# Fitting a nanobody to a bacterial transcriptional regulator

A lysine stands at the start of a helix in our target, a transcriptional regulator from Paenibacillaceae. Lysine offers a partner two kinds of chemistry: a greasy stalk to lean against and a charged tip that donates hydrogen bonds.

The target sequence: MTVILKPGVLDNLRNDMKMNDQEFSEFIGVSRSQLWRAKLPAVDKRFSLGKDFIAKVLAAFPNRTFEDIFFLDKVSHVCDKEISA

The starting nanobody: QVQLVETGGGLVQPGGSLRLSCAASGFTISDSLIGWARQVPGKGLEWVSYIFLGGYIYYQDSVKGRFTISRDNAKSTVYLQMNSLKPEDTAVYYCATLYDDEYYGGARVSWGQGTQVTVSS

The two are predicted to dock like this:
């Protein structure tokens, strides 16, 4: 089961703060490259979204939960992992 | 290698208490989201509680005030104290954490084997 960003949530947070991508990446404490890679589809070879990125995002938004920002496969309620059909 | 081992499940009467333990190894538990999910019979898995960066804690509404999550970083152990148990708390309880896959650029979820909690008169 893989962690990905919920579509549009980080962009909405950035827009609410009236920041560009450079300012937003600095606010979170990640590089612009890391921010961009985390938004790629999980199948893209350049995709990168590790637990340090997750920790920094959640630390920057302490009123938000993991489930407010991130998505797990079958995330509605944690499921045994399985891959296949 | 991330490993999670749950203990402390059992049969208890309504209103009773249980304390679940999750022994973790292969990572530093304070650096990750770690917590408890449950598989209720006939339903999907649901998050019950977790501890995140800086000691932030989540509880689902149905367990607030009855369940308390805690951790002992020195023992690499996470606990779930379950009080005032109800029949609807009957489930298999799993410990879960995030880890970075060595070859994959994203975080994944690791699970324990689960421990059965049954609340029945």
């Amino acid at each position: 089961m893989t962690v990905i960003l919920k579509p549009g949530v980080l962009d909405n947070l950035r827009n609410d703060m009236k920041m560009n991508d450079q300012e937003f990446s600095e606010f979170i404490g990640v590089s612009r490259s890391q921010l961009w890679r985390a938004k790629l589809p999980a199948v893209d070879k350049r995709f990168s979204l590790g637990k340090d990125f997750i920790a920094k995002v959640l630390a920057a938004f302490p009123n938000r939960t993991f489930e407010d920002i991130f998505f797990l496969d079958k995330v509605s309620h944690v499921c045994d992992k399985e891959i296949s059909a | 290698q991330v490993q999670l081992v749950e203990t402390g499940g059992g049969l208890v009467q309504p209103g009773g208490s249980l304390r679940l333990s999750c022994a973790a190894s292969g990572f530093t538990i304070s650096d990750s989201l770690i917590g408890w999910a449950r598989q209720v019979p006939g339903k999907g898995l649901e998050w019950v509680s977790y501890i995140f960066l800086g000691g932030y804690i989540y509880y689902q509404d149905s367990v607030k005030g009855r369940f308390t999550i805690s951790r002992d970083n020195a023992k690499s152990t996470v606990y779930l104290q379950m009080n005032s148990l109800k029949p609807e708390d009957t489930a298999v309880y799993y410990c879960a954490t995030l880890y970075d896959d060595e070859y994959y650029g994203g975080a994944r979820v690791s699970w324990g084997q689960g421990t059965q909690v049954t609340v029945s008169s």

That lysine is Lys51. Residues are numbered sequentially along each chain, without an antibody numbering scheme. Every structure and effect on binding here is computed, not measured. In each trial, a script makes substitutions in the baseline, meaning the best design so far.

## The binder's CDR2 and CDR3 loops

Trial 1 makes Y104H in CDR3, and the variant looks like neither a better nor a worse predicted binder than the baseline. The starting design has no reliable placement on the target, so Tyr104 has no contacts to compare. The smaller histidine ring finds no consistent partner, and tyrosine stays.

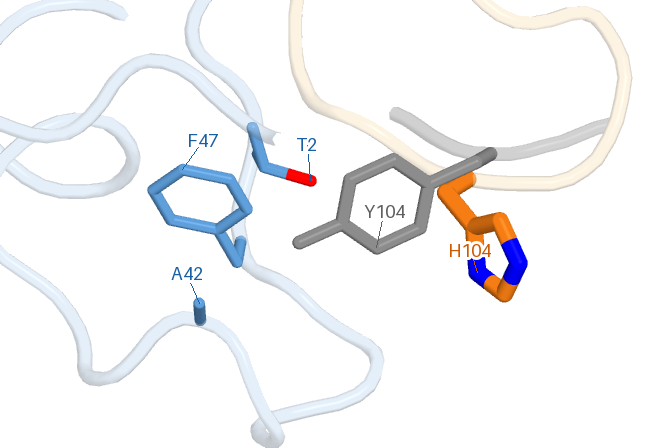
Y104H near target Thr2, Ala42 and Phe47, with the old side chain gray, the new one orange and target residues blue. Each close-up shows one of several predicted models, with close polar atoms joined by dashes; the text counts only contacts that most of the models share.

Trial 2 pairs G106T with A107L in CDR3. Honestly, the mutant looks like a step backward in the prediction. Both substitutions add bulk to the loop, but neither design settles on the target, so contacts cannot explain the loss or divide the blame.

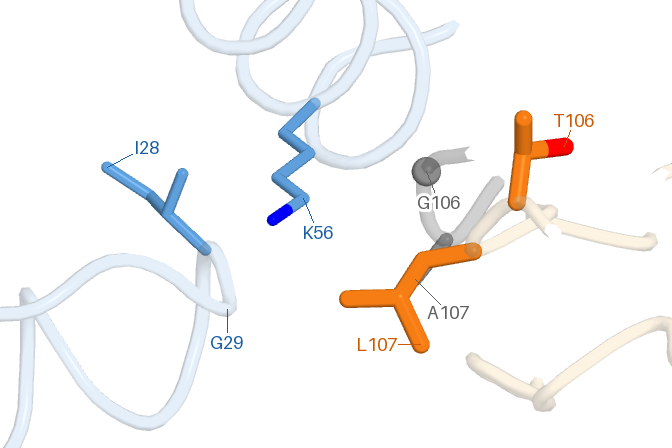
G106T and A107L near target Ile28, Gly29 and Lys56, with the old binder laid onto the new pose.

Trial 3 makes Y50N in CDR2, and the modelled interaction loses strength against the baseline. A broad aromatic ring gives way to a short amide, perhaps removing useful packing surface, though the binder's placement is uncertain both before and after.

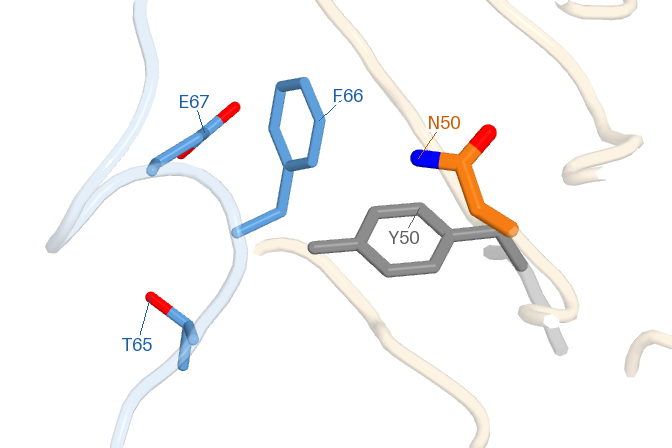
Y50N with target Thr65, Phe66 and Glu67.

Trial 4 puts D100S and G105Y into CDR3, and the target is expected to find this binder a looser partner. The loop loses a negative charge and trades a flexible glycine for a large ring. There are no dependable contacts to say which matters, and the starting design remains the baseline.

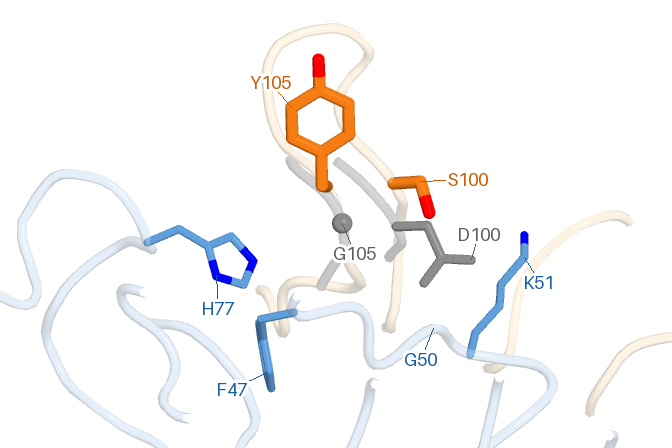
D100S and G105Y with target Phe47, Gly50, Lys51 and His77.

Trial 5 makes F52L in CDR2, and the variant looks like a better predicted binder than the baseline. The nanobody now takes a well-defined position, with its Leu52 against Leu58 and Ala59 on the target helix. Leucine keeps the hydrophobic character of phenylalanine in a smaller, branched shape, which may fit this patch more easily. F52L is carried forward.

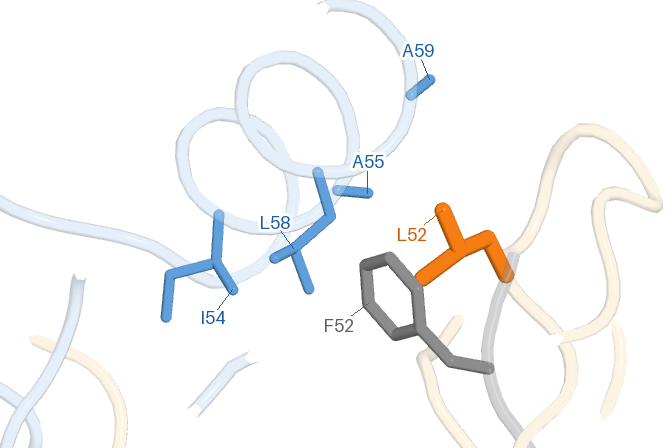
F52L with target Ile54, Ala55, Leu58 and Ala59.

## CDR3, the target's first strand and the start of the helix

Trial 6 makes A107P in CDR3. This mutant looks like a large step backward in the prediction. The backbone of binder Ala107 hydrogen-bonds to the backbones of target Val3 and Leu49, and the residue rests against target Gly50. With proline, the binder loses its defined position. Proline has no backbone NH to donate and restricts the chain's shape, so it probably disrupts this pairing.

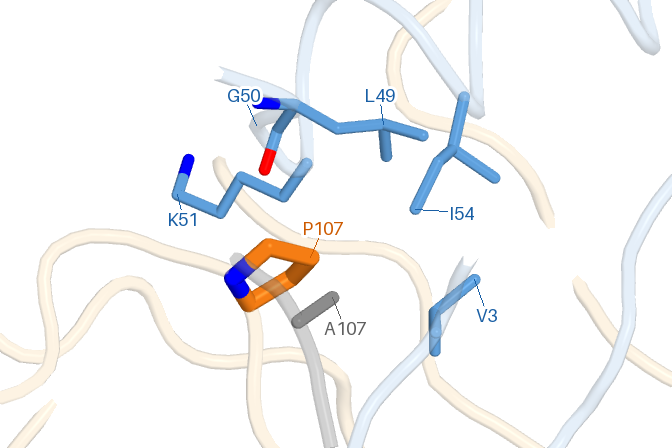
A107P with target Val3, Leu49, Gly50 and Lys51.

Trial 7 makes R108E next door, and the computed interaction loses a great deal of strength. Binder Arg108 lies against target Thr2, while the glutamate variant cannot be placed reliably. Reversing the charge may be responsible, but the arginine shows no salt bridge, and its packing alone does not explain so large a drop.

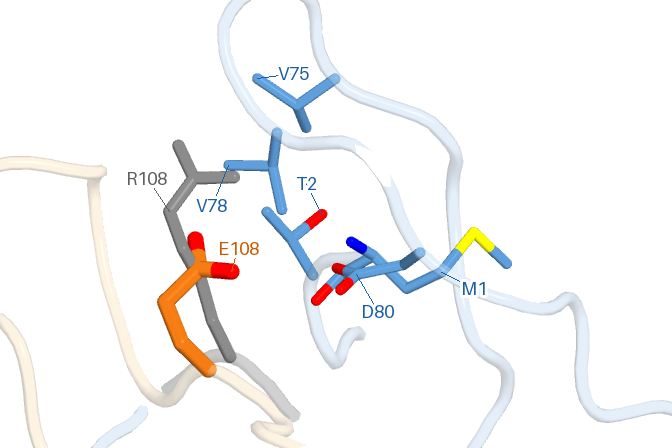
R108E laid onto the earlier design's pose, with target Met1, Thr2, Val75, Val78 and Asp80.

Trial 8 introduces L98F at the base of CDR3, and the target is predicted to find the binder a looser partner. Binder Leu98 touches target Lys51 and Ile54. Phenylalanine keeps Ile54, gives up Lys51 and reaches target Val3 and Phe66. These hydrophobic neighbors should suit it chemically, so the ring's size or shape is the likelier problem.

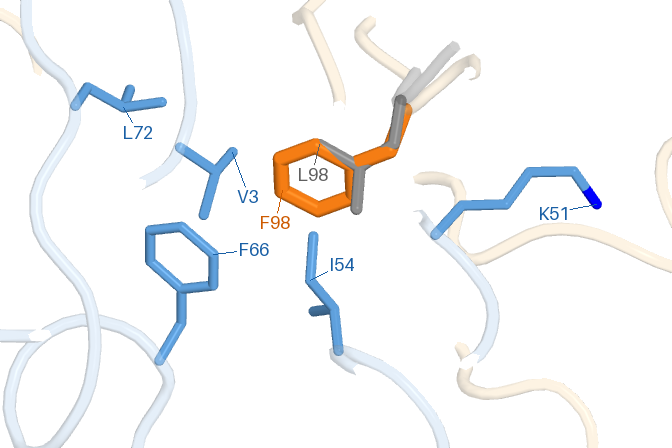
L98F with target Val3, Lys51, Ile54 and Phe66.

Trial 9 makes D100G in CDR3, and the variant looks like a far worse predicted binder than the baseline. Binder Asp100 sits against target Gly50 and Lys51 and hydrogen-bonds to the Lys51 backbone. Aspartate is well suited to the exposed NH groups at the start of a helix. Glycine removes that side chain and loosens the loop, which may be why no clear binding arrangement survives.

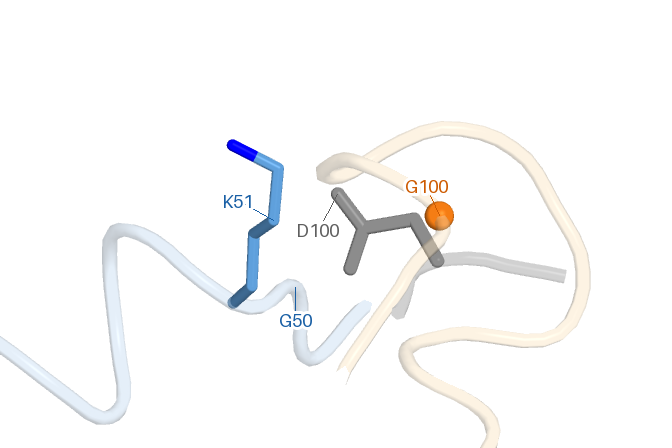
D100G with target Gly50 and Lys51.

Trial 10 combines R108S and V109T in CDR3. Honestly, the modelled mutant looks like a big step backward. In the baseline, Arg108 contacts target Thr2, while Val109 pairs its backbone with target Met1 and leans on target Leu72. The variant has no settled position. Serine shortens one side chain and threonine makes the other more polar, so either could weaken the packing. The baseline still carries only F52L.

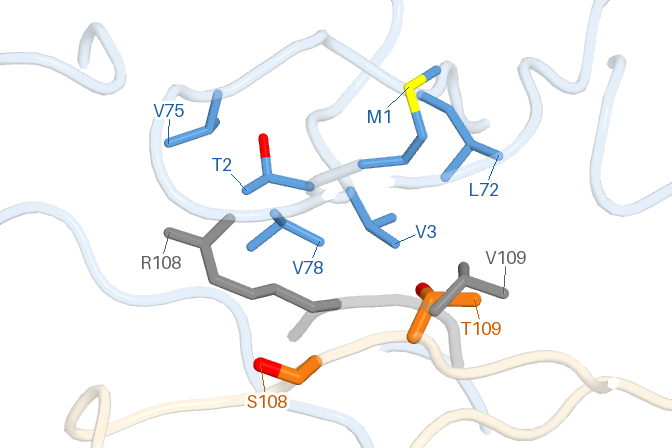
R108S and V109T laid onto the earlier design's pose, with target Met1, Thr2, Val3 and Leu72.

## Along the target helix

Trial 11 pairs S32N in CDR1 with Y56Q in CDR2, and the predicted interaction gains strength over the baseline. Binder Ser32 only grazes target Lys51, whereas the longer asparagine forms a hydrogen bond with it. Binder Tyr56 lies against target Pro62 and hydrogen-bonds to its backbone, while glutamine contacts target Ala59 instead. Binder Leu53 also loses touch with target Ala55.

The new bond to lysine is a plausible source of the gain, but this trial cannot separate the substitutions. Both join the baseline.

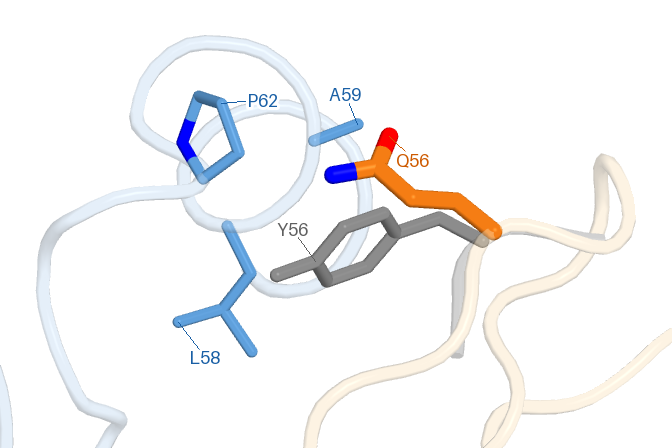
Y56Q with target Leu58, Ala59 and Pro62.

Trial 12 makes N32I in CDR1, and the target is expected to find this binder a looser partner. Isoleucine still touches target Lys51, but its side chain cannot make asparagine's hydrogen bond. The bond from binder Tyr104 to the target Val3 backbone also disappears. Position 32 seems to benefit from a polar group that reaches the lysine, and asparagine stays.

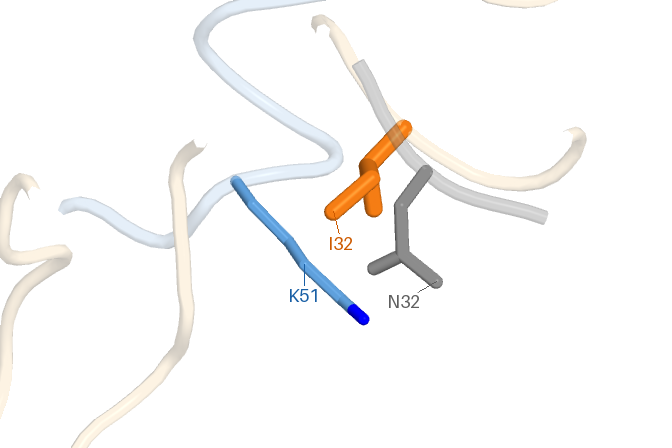
N32I with target Lys51.

Trial 13 makes L98I in CDR3, and the variant looks like a worse predicted binder than the baseline. The side chain trades target Ile54 for target Phe66. Elsewhere, the backbone of binder Asp31 gains a hydrogen bond to target Lys51, and binder Leu53 meets target Lys51 and Ala55. Binder Tyr104, however, loses its hold on target Val3 and Phe47. Branching closer to the backbone may shift the loop at a cost that the new contacts do not repay.

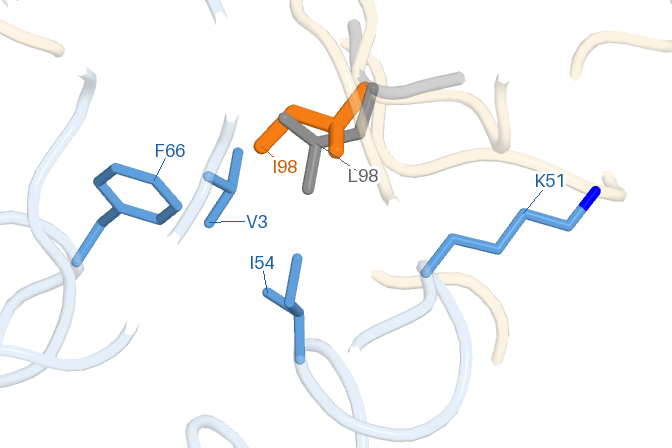
L98I with target Val3, Lys51, Ile54 and Phe66.

Trial 14 makes Y50K in CDR2. The computed result looks like a large step backward. Binder Tyr50 nestles against target Leu58 and Phe66, and with lysine the complex is no longer well defined. A charged tip is probably unwelcome on this hydrophobic patch. Together with the earlier asparagine result, this suggests that the ring's broad surface matters.

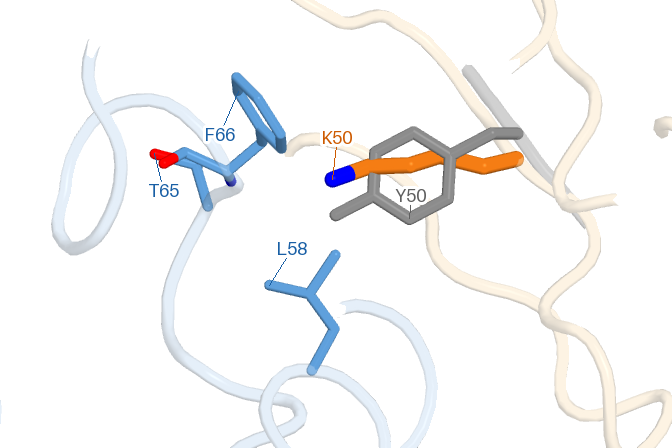
Y50K with target Leu58, Thr65 and Phe66.

## Around target Val3 and Phe47

Trial 15 makes Y104K in CDR3, and the modelled interaction loses strength against the baseline. Binder Tyr104 lies against target Thr2 and Phe47 and hydrogen-bonds to the target Val3 backbone. Lysine finds no lasting contact. The binder shifts, its Leu53 meeting target Ala55 and its Arg108 exchanging packing for a hydrogen bond with target Thr2.

Tyrosine's ring and hydroxyl both appear useful here. Histidine may have been tolerated earlier because that baseline had no settled interface to lose.

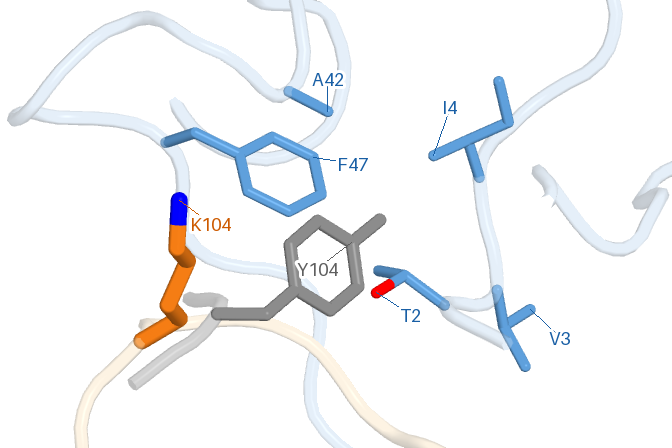
Y104K with target Thr2, Val3, Ala42 and Phe47.

Trial 16 introduces A107S in CDR3, and the target is predicted to find the binder a much looser partner. Serine keeps the backbone pairing with target Val3 and Leu49, but replaces alanine's packing against target Gly50 and Lys51 with a hydrogen bond to the Lys51 backbone. Binder Tyr104 loses its bond to target Val3 and picks up target Ala42. A hydroxyl may be costly to bury where a methyl group fits, though the contacts only partly explain the size of the loss.

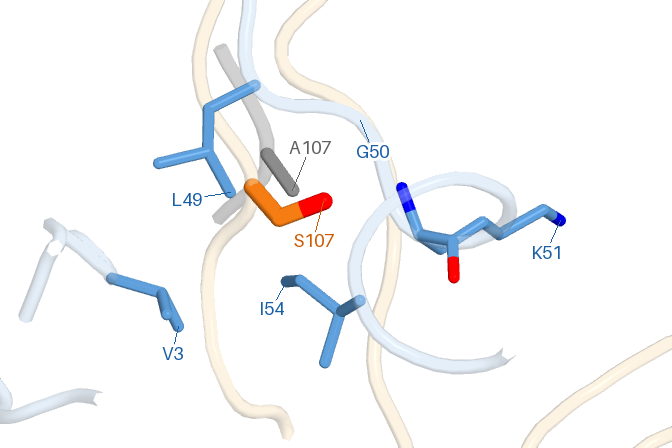
A107S with target Val3, Leu49, Gly50 and Lys51.

Trial 17 makes L98D in CDR3, and the variant looks like a far worse predicted binder than the baseline. Leucine rests against target Ile54, while the aspartate variant has no dependable placement. Burying a charge beside that hydrophobic side chain is probably expensive. Leucine stays, having also outperformed phenylalanine and isoleucine.

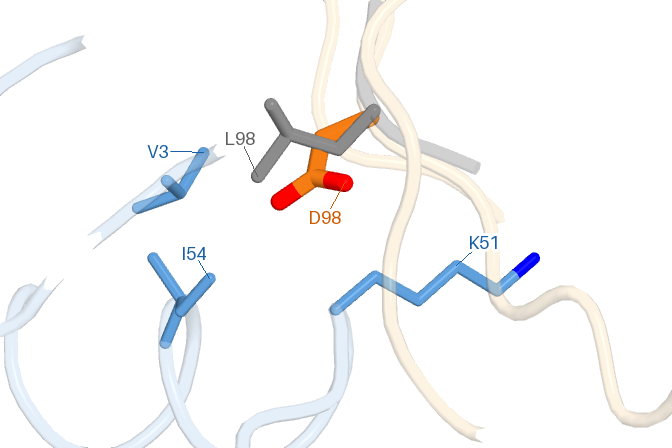
L98D laid onto the earlier design's pose, with target Val3, Lys51 and Ile54.

## The target loop around Thr65

Trial 18 makes Y58W in CDR2. Honestly, the mutant looks like an improvement in the prediction. Both the old and new rings lie against target Thr65. Meanwhile, binder Trp47 loses contact with target Glu67, and binder Ala107 with target Gly50. The larger indole may cover the threonine more fully, but no new contact explains the gain. Y58W is carried forward.

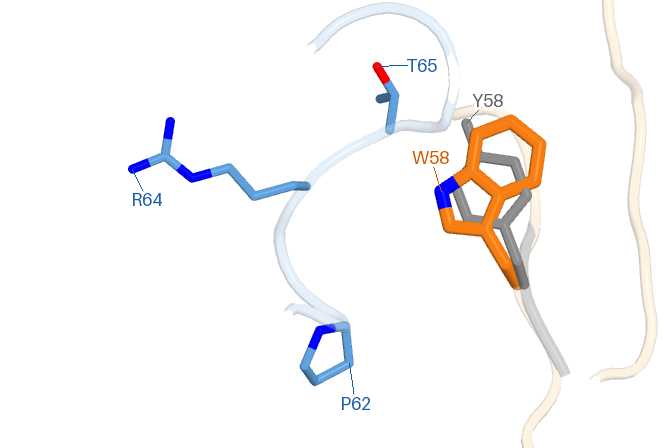
Y58W with target Pro62, Arg64 and Thr65.

## The whole interface

The best design overall carries S32N, F52L, Y56Q and Y58W. It is predicted to bind far better than the starting nanobody, and its interface is modelled with confidence.

The final sequence: QVQLVETGGGLVQPGGSLRLSCAASGFTISDNLIGWARQVPGKGLEWVSYILLGGQIWYQDSVKGRFTISRDNAKSTVYLQMNSLKPEDTAVYYCATLYDDEYYGGARVSWGQGTQVTVSS

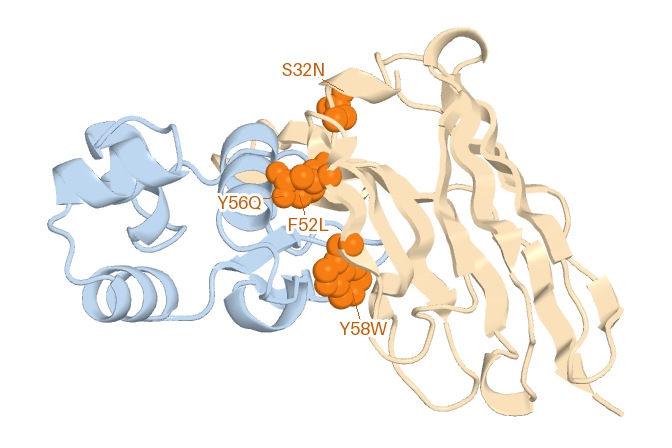
The final complex, with the target pale blue, the binder pale orange and side chains that differ from the start shown as orange spheres.

The predictions favor a CDR3 that pairs with the target's backbone: binder Gly105 with target Leu49, binder Ala107 with target Val3 and Leu49, and binder Val109 with target Met1. Position 107 does best as a small, nonpolar alanine. Around it, the preferred binder side chains are leucine at 98 against target Ile54, aspartate at 100 at the start of the helix, tyrosine at 104 against target Thr2 and Phe47, and arginine at 108 along target Met1 and Thr2.

Along the helix and beyond, they favor asparagine at binder position 32 to hydrogen-bond with target Lys51, tyrosine at 50 and leucine at 52 to cover the hydrophobic patch around target Leu58, and tryptophan at 58 against target Thr65. Binder Gln56 hydrogen-bonds to the target Ala59 backbone in the final model, although its contribution is never isolated. The binder's framework adds untested hydrophobic contacts, with Leu45 on target Met1, Trp47 on target Phe66, and Trp111 on target Met1 and Leu72.

The predictions disfavor lysine or asparagine at binder position 50, lysine at 104, isoleucine at 32, and a charged or differently shaped side chain at 98. They also argue against proline or serine at 107, stripping the side chain from 100, and reversing the charge at 108. Even a new hydrogen bond can come with weaker predicted binding when CDR3 gives up its existing contacts.